A proline in a helix of the target, an HTH arsR-type domain-containing protein from unclassified Armatimonadota, lay where the heavy (VH) and light (VL) domains of the starting antibody Fv met. All structures and effects reported here were computed, not measured, and real binding may differ.

Target: MDEVFKALGDPTRLRIVRMLAENGEVCVCKIVDELGIGQPAVSHHIGKLKQTGLLHSRREGQWIHYSLNIEAFETRPLAFLGDIVSTARQHVGKVSAACCE

Starting Fv: VH: EVQLVESGGGLVKPGGSLKLSCAASGFTISDYDMSWVRQTPEKRLEWVAMIFDYDSETYYPDSVKGRFTISRDNAKNTLYLQMSSLRSEDTAMYYCARYNEDYGFDYWGQGTLVTVSS VL: DIQMTQSPASQSASLGESVTITCLASQTIRNQLAWYQQKPGKSPQLLIYAADNLADGVPSRFSGSGSGTKFSFKISSLQAEDFVSYYCQQYLYFPLTFGGGTKLEIK

Folding the sequences together gives this model.
Amino acid sequence: MDEVFKALGDPTRLRIVRMLAENGEVCVCKIVDELGIGQPAVSHHIGKLKQTGLLHSRREGQWIHYSLNIEAFETRPLAFLGDIVSTARQHVGKVSAACCE
Amino acid sequence: EVQLVESGGGLVKPGGSLKLSCAASGFTISDYDMSWVRQTPEKRLEWVAMIFDYDSETYYPDSVKGRFTISRDNAKNTLYLQMSSLRSEDTAMYYCARYNEDYGFDYWGQGTLVTVSS
Amino acid sequence: DIQMTQSPASQSASLGESVTITCLASQTIRNQLAWYQQKPGKSPQLLIYAADNLADGVPSRFSGSGSGTKFSFKISSLQAEDFVSYYCQQYLYFPLTFGGGTKLEIK
Repeated sequence: MDEVFKALGDPTRLRIVRMLAENGEVCVCKIVDELGIGQPAVSHHIGKLKQTGLLHSRREGQWIHYSLNIEAFETRPLAFLGDIVSTARQHVGKVSAACCE
Repeated sequence: EVQLVESGGGLVKPGGSLKLSCAASGFTISDYDMSWVRQTPEKRLEWVAMIFDYDSETYYPDSVKGRFTISRDNAKNTLYLQMSSLRSEDTAMYYCARYNEDYGFDYWGQGTLVTVSS
Repeated sequence: DIQMTQSPASQSASLGESVTITCLASQTIRNQLAWYQQKPGKSPQLLIYAADNLADGVPSRFSGSGSGTKFSFKISSLQAEDFVSYYCQQYLYFPLTFGGGTKLEIK
């Protein structure tokens, strides 16, 4: 789980995720153009997202296309945050043992 | 300090194979993208392989694709280049280099010479 | 593939002069260009990244400029140690490609 949040914890990777969310499947060349950084740098960021299972890839000739793995987002980061919020709501007002001296 | 030390070069016949090593010190190679760059006898620089730090994805130019394999052993802090089906045009000084996405190739080793000759 | 055409292939100059080296890319590379210095018998060293940013420890007499397809590298007030080889390199797209190099020789 922490690997997923580490992968999302970067401004460039969040821009990539938003771009894929808004455009569906996107060629690496368009990601390079949009971000204004080189393909090695884009591939570096994409690899961090892919390693956690958050992206799909598809090769078409010499180019690779990327899209969000929506099921992975739903079942992992979104589900985790949803559970945290739900659990916290169940315990509003709960106070643990008194502080140590 | 960052150091990269290549080894494993030598004389090999066309069609032969050779494995280069690059021992890294002063940094952990699993934290960086790593590459091999070669310099021909005519002094031209050619990029030949890149491996990314996290998913070990690899990239090659068409000139070596299918013949060269970049890899690393993170426990030994060592990068490798497995070369096969060697050709005379593969004769070069092979440099191990660290890649920084903001700066390019920021540290290079001293090189190891590969000579492909009958 | 993006071809990098570097000129001149060699250049003679005197101490204290200024020189300019040019790289042309076969298609736009935005600002994704680096310049390297290579001394005889040594590996290349990064001088400039992103077309115009000096790497740490590089003397201010070195500078770079350009974007798109045309890039320049300038050395002001040449020192004896500057008479070595220089290479440009694009890193916008794989395969990463280098210019043919420029050998700077003392007149």

Numbering is sequential along each chain. Binder residues are marked VH or VL, and unmarked residues belong to the target. Each candidate was made from, and compared with, the parent: the best design at that point.

## Candidate 1

In VH p.Tyr54Phe/VH p.Asp55Glu/VL p.Leu96Val, CDR-H2 and CDR-L3 changed together. VH Tyr54 had touched Gly47 and hydrogen-bonded to the Ser43 backbone, VH Asp55 had lacked a stable partner, and VL Leu96 had rested against Pro40. The set was predicted to be neutral and was not kept. VH Phe54 shifted to Lys48 and Gln51, VH Glu55 grazed the target, and contact with Pro40 diminished, so gains and losses may have cancelled.

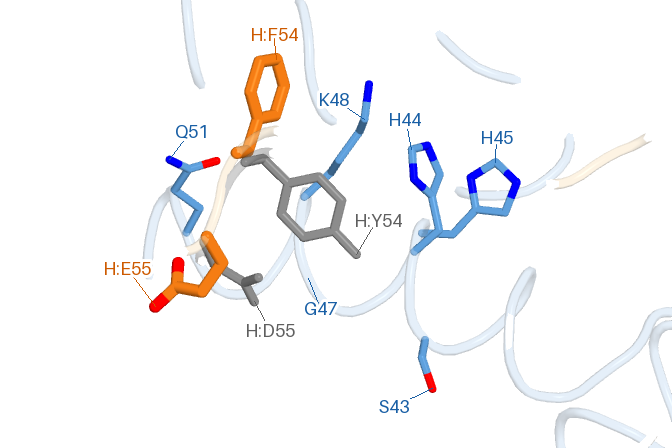
VH p.Tyr54Phe/VH p.Asp55Glu near Ser43, Gly47, Lys48 and Gln51, with old side chains gray, new ones orange and target residues blue. Here and below, any dashes link polar atoms that lie close in one sampled model; the text follows the consensus of the predictions, so the two can differ.

## Candidate 2

VL p.Tyr91Asp replaced a CDR-L3 ring that only brushed Gly38, Gln39 and Pro40. Predicted to bind more tightly, this candidate became the parent. The aspartate was equally peripheral, but salt bridges appeared from VH Asp55 to Lys50 and VL Arg30 to Asp33, while VH Tyr54 lost its hydrogen bond. The benefit was probably indirect.

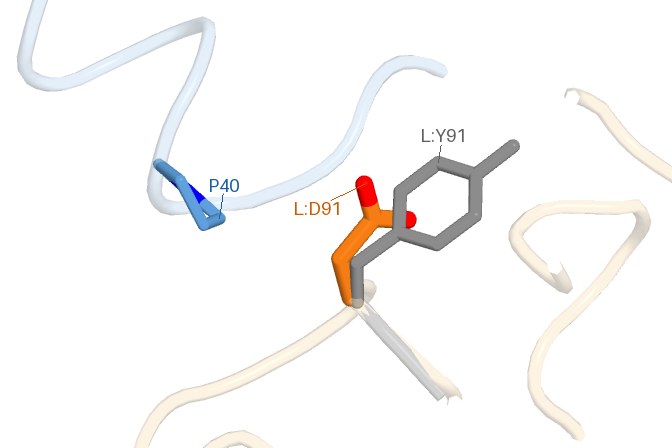
VL p.Tyr91Asp beside Pro40.

## Candidate 3

VH p.Asp33Ala removed a CDR-H1 carboxylate that lay against His44 and hydrogen-bonded to it. The prediction was neutral, and the parent stood. Alanine made no lasting contact, but VH Asp53 took up bonding to His44 and CDR-H2 gained contacts with Arg59 and Ile64, perhaps compensating.

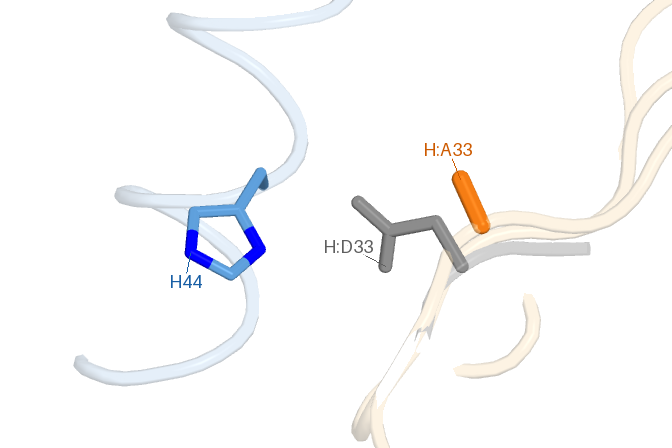
VH p.Asp33Ala beside His44.

## Candidate 4

VL p.Phe94His altered a CDR-L3 residue that covered Gln39 and Pro40 and bonded to Gln39 through its backbone. It was predicted to be strongly deleterious and was dropped. No reliable complex was obtained; a more polar ring may have suited the nonpolar proline poorly.

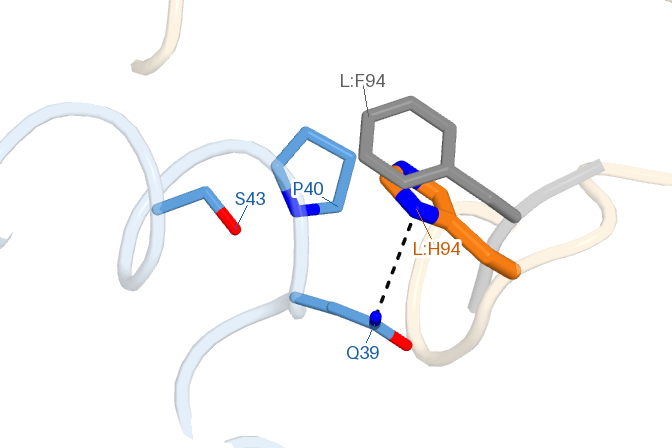
VL p.Phe94His with Gln39, Pro40 and Ser43.

## Candidate 5

VH p.Glu101Phe/VL p.Arg30Tyr/VL p.Leu96Thr spanned CDR-H3, CDR-L1 and CDR-L3. VH Glu101 had touched Ala41 and His44, VL Arg30 had met Gly36 and held Asp33 by a salt bridge and a hydrogen bond, and VL Leu96 had contacted Pro40. Much weaker binding was predicted, so the parent remained. The Fv could not be placed with confidence, and no single edit could be blamed.

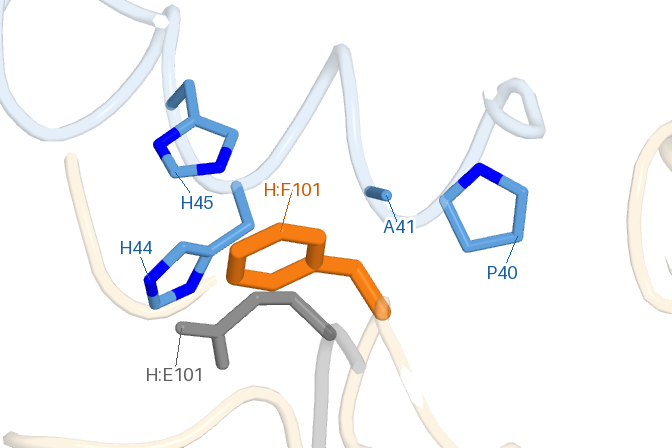
VH p.Glu101Phe laid onto the parent's pose, near Pro40, Ala41, His44 and His45.

## Candidate 6

VH p.Asp33Pro/VH p.Phe52Trp/VH p.Tyr99Arg changed each heavy-chain CDR. VH Asp33 had bonded to His44, VH Phe52 had lain across Pro40, Ser43 and His44, and VH Tyr99 had flanked Pro40. The combination was predicted to be highly deleterious and was discarded. Its pose was uncertain. Backbone restriction, added bulk and a charge beside Pro40 were all possible causes.

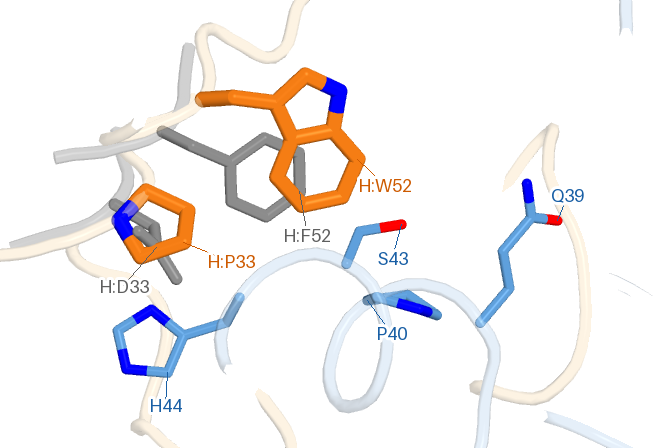
VH p.Phe52Trp/VH p.Asp33Pro with Gln39, Pro40, Ser43 and His44.

## Candidate 7

VH p.Asp53Ser removed a CDR-H2 charge at the fringe of His44 and Lys48. The edit was predicted to be beneficial and was carried forward. Serine itself scarcely reached His44, but VH Tyr54 now packed against His44 and VH Asp55 against Lys50. A smaller, uncharged residue may have let its neighbours settle onto the helix.

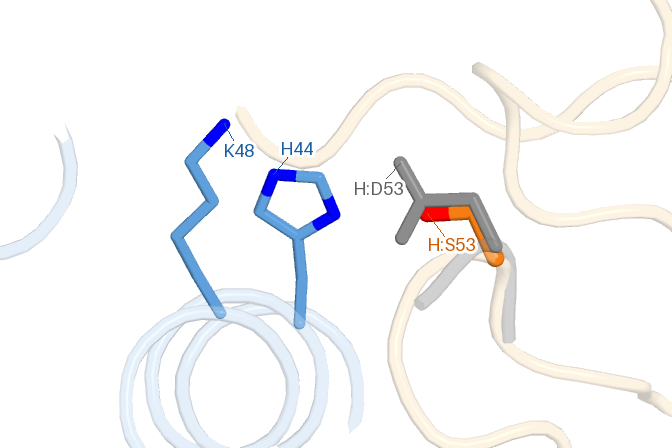
VH p.Asp53Ser near His44 and Lys48.

## Candidate 8

VH p.Tyr54Phe deleted the hydroxyl from a CDR-H2 ring lying along His44, Gly47, Lys48 and Gln51. Predicted binding was essentially unchanged, and the parent was retained. Phenylalanine kept these contacts, suggesting that the ring mattered most, although VL Gln32 lost its bond to Gly38 and VL Tyr93 its contact with Trp63.

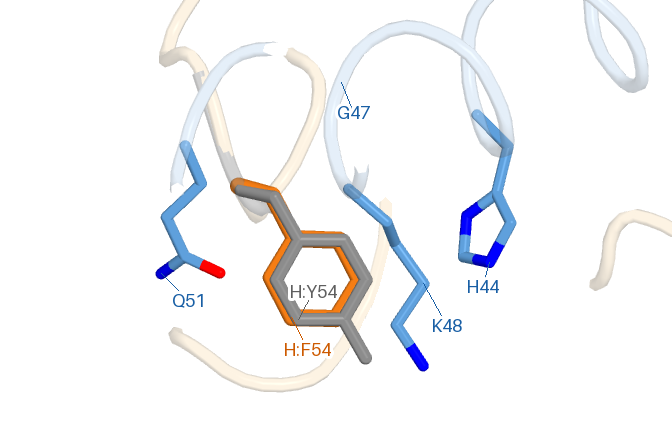
VH p.Tyr54Phe with His44, Gly47, Lys48 and Gln51.

## Candidate 9

VL p.Arg30Tyr replaced the CDR-L1 arginine that paired with Asp33, touched Gly36 and hydrogen-bonded to the Val32 and Asp33 backbones. This candidate was predicted to bind far more weakly and was set aside. No dependable pose emerged, plausibly because tyrosine lacked the charge and hydrogen-bonding capacity of arginine. This edit alone might have accounted for candidate 5.

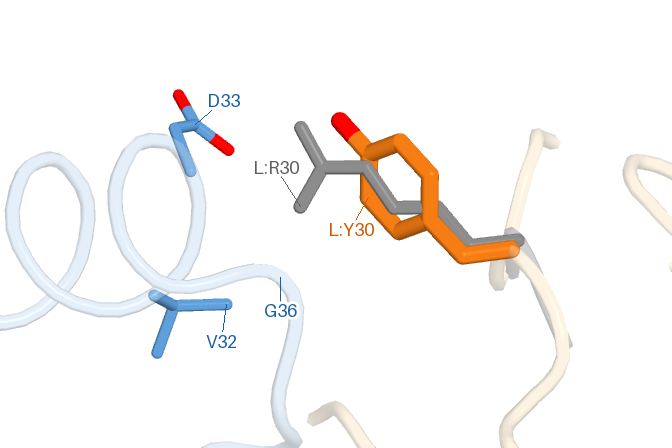
VL p.Arg30Tyr laid onto the parent's pose, near Val32, Asp33 and Gly36.

## Candidate 10

VH p.Tyr54Asp put a short acid in place of the CDR-H2 ring covering His44, Gly47, Lys48 and Gln51. A strongly deleterious effect was predicted, and the parent stayed. Contacts could not be assigned reliably. Glycine leaves a flat patch on a helix, which aspartate probably could not cover as tyrosine and phenylalanine had.

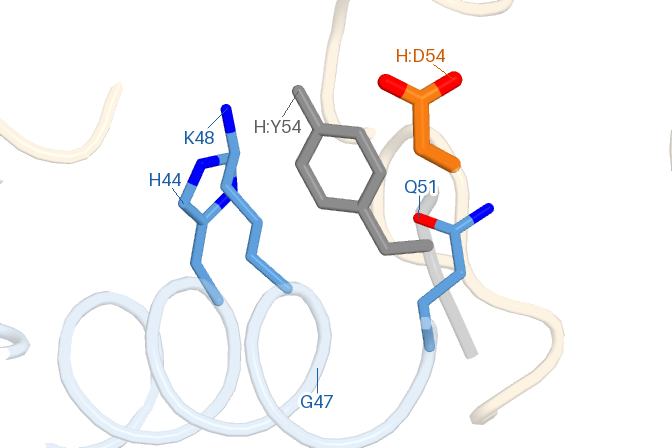
VH p.Tyr54Asp with His44, Gly47, Lys48 and Gln51.

## Candidate 11

Within CDR-H2, VH p.Phe52Trp/VH p.Tyr54Trp/VH p.Glu57Asp enlarged the rings lining the helix from Pro40 to Gln51 and shortened the acid that paired with Lys50 and Arg59. It was predicted to bind much more weakly and was not kept. The tryptophans preserved most ring contacts, but VH Asp57 had no steady partner and VH Asp55 lost Gly47 and Lys50. The missing salt bridges were a likely cause, whether through shorter reach or displacement of the loop.

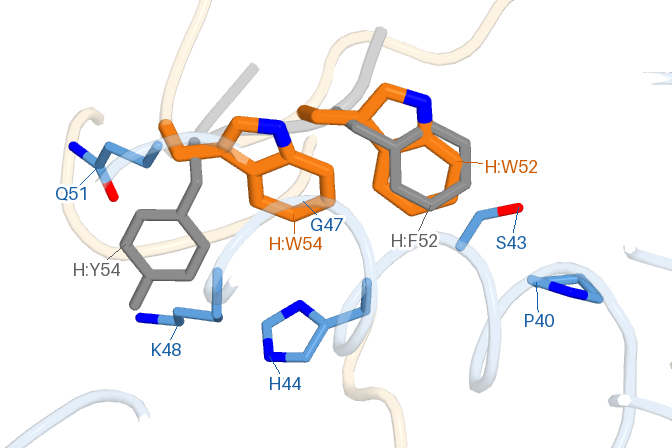
VH p.Tyr54Trp/VH p.Phe52Trp with Pro40, Ser43, His44, Gly47, Lys48 and Gln51.

## Candidate 12

VH p.Asp33Leu/VH p.Phe52Val/VH p.Tyr59Trp redistributed bulk across CDR-H1 and CDR-H2. VH Asp33 had bonded to His44, VH Phe52 had covered Pro40, Ser43 and His44, and VH Tyr59 had skimmed Gln39, Ser43, Ile64 and Tyr66. Together the edits were predicted to be beneficial, giving a new parent.

VH Leu33 packed against Pro40 and His44, VH Val52 kept only Ser43, and VH Trp59 reached Val28 and Ile64. VH Ser53 bonded to His44, and VH Glu57 touched Ile64 and bonded to Tyr66, although the salt bridges to Arg59 and Asp33 disappeared. Broader nonpolar packing may have explained the gain, but no edit was tested alone.

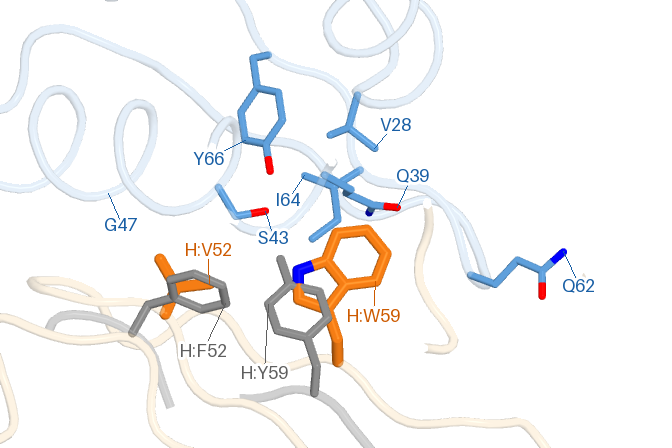
VH p.Tyr59Trp/VH p.Phe52Val with Val28, Ser43, Ile64 and Tyr66.

## Candidate 13

VH p.Tyr54Phe was applied to the new parent, whose tyrosine still lay along His44, Gly47, Lys48 and Gln51. Again it was predicted to be neutral and was not adopted. The packing persisted, consistent with a dispensable hydroxyl.

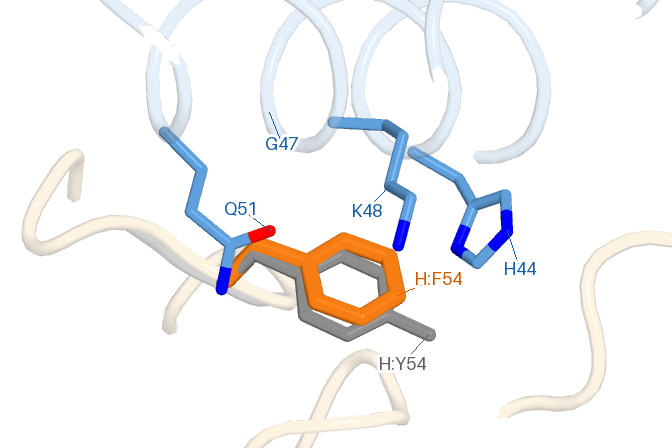
VH p.Tyr54Phe beside His44, Gly47, Lys48 and Gln51.

## Candidate 14

VL p.Phe94Leu exchanged the CDR-L3 ring over Gln39 and Pro40 for a branched aliphatic chain. Weaker binding was predicted, leaving the parent in place. Leucine kept the backbone bond and packing with Gln39 but lost Pro40. Taken with candidate 4, this suggested a need for both ring shape and nonpolar character.

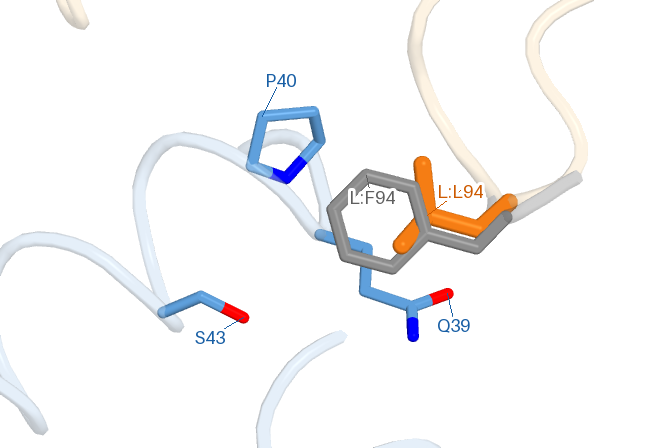
VL p.Phe94Leu with Gln39, Pro40 and Ser43.

## Candidate 15

VH p.Leu33Phe/VH p.Tyr99Met/VL p.Tyr93Arg involved CDR-H1, CDR-H3 and CDR-L3. Both VH residues had touched Pro40, with VH Leu33 also on His44, while VL Tyr93 had covered Cys29 and Val32 and hydrogen-bonded to Asp33. The set was predicted to be severely deleterious and was dropped. VL Arg93 formed a salt bridge with Asp33 but gave up the nonpolar packing. VH Phe33 and VH Met99 retained Pro40, and the former reached Ser43, while VH Val52 lost Ser43 and VH Tyr54 lost Gly47. Either the uncovered patch or crowding of CDR-H2 could have contributed.

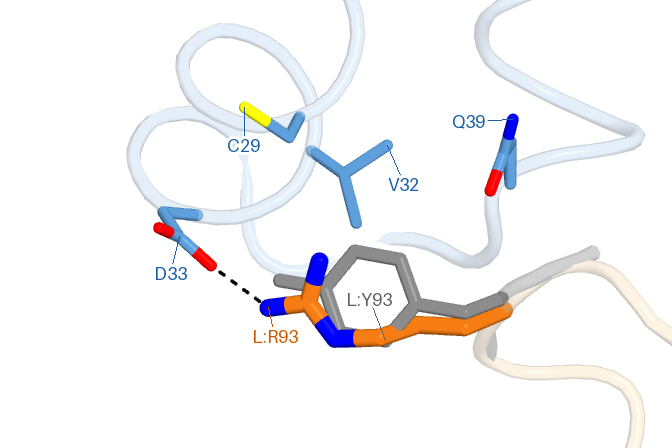
VL p.Tyr93Arg with Cys29, Val32, Asp33 and Gln39.

## Candidate 16

VH p.Asp31Val changed a CDR-H1 residue in marginal contact with His44. It was predicted to be neutral, and the parent was kept. Valine was just as marginal, so the position probably lay too far out to matter.

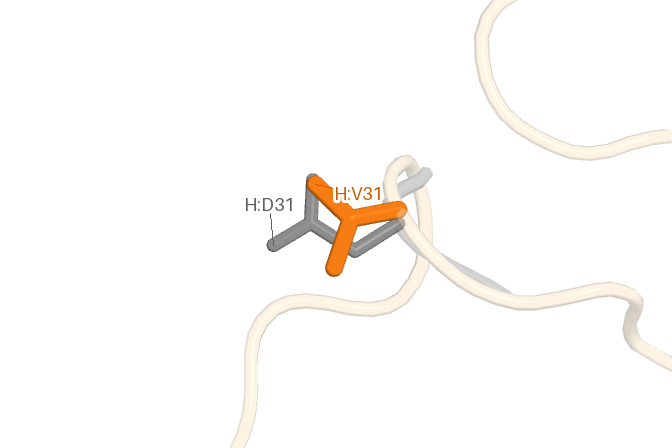
VH p.Asp31Val, with no target residue near enough to be drawn.

## Resulting design

Candidate 12 was the best overall, carrying VH p.Asp33Leu/VH p.Phe52Val/VH p.Asp53Ser/VH p.Tyr59Trp/VL p.Tyr91Asp. It was predicted to bind far more tightly than the starting Fv, and its interface was modelled with moderate confidence.

Final Fv: VH: EVQLVESGGGLVKPGGSLKLSCAASGFTISDYLMSWVRQTPEKRLEWVAMIVSYDSETWYPDSVKGRFTISRDNAKNTLYLQMSSLRSEDTAMYYCARYNEDYGFDYWGQGTLVTVSS VL: DIQMTQSPASQSASLGESVTITCLASQTIRNQLAWYQQKPGKSPQLLIYAADNLADGVPSRFSGSGSGTKFSFKISSLQAEDFVSYYCQQDLYFPLTFGGGTKLEIK

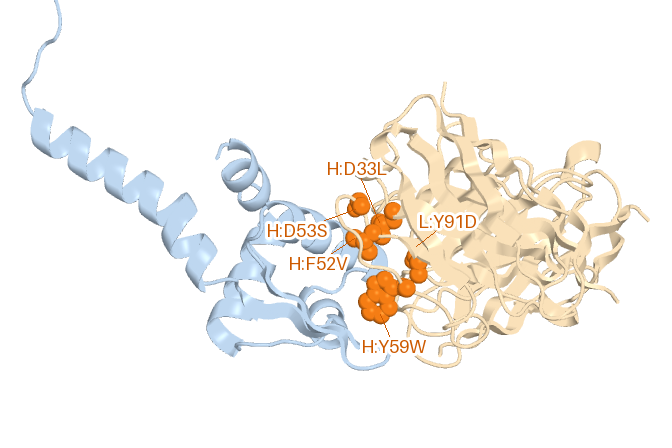
The final complex, with the target pale blue, the binder pale orange and side chains that differ from the start as orange spheres.

The predictions favored a largely nonpolar enclosure for Pro40, formed by VL Phe94, VL Leu96, VH Leu33 and VH Tyr99, with the CDR-L3 backbone bonded to Gln39. Along that helix they favored tyrosine or phenylalanine at VH 54 over Gly47, a small neutral residue at VH 53, and acids at VH 55 and VH 57 able to reach Lys50. On the flanks, VL Arg30 and VL Tyr93 held the region around Val32 and Asp33, while VH Trp59, favored jointly with VH Leu33 and VH Val52, covered Val28 and Ile64. Aspartate was preferred to tyrosine at VL 91 despite little direct contact.

The clearest changes to avoid were histidine or leucine at VL 94, tyrosine at VL 30 and aspartate at VH 54. Shortening VH Glu57, enlarging VH 52 to tryptophan, and placing arginine at VH 99 or VL 93 were also disfavored, though each was tested only alongside other edits.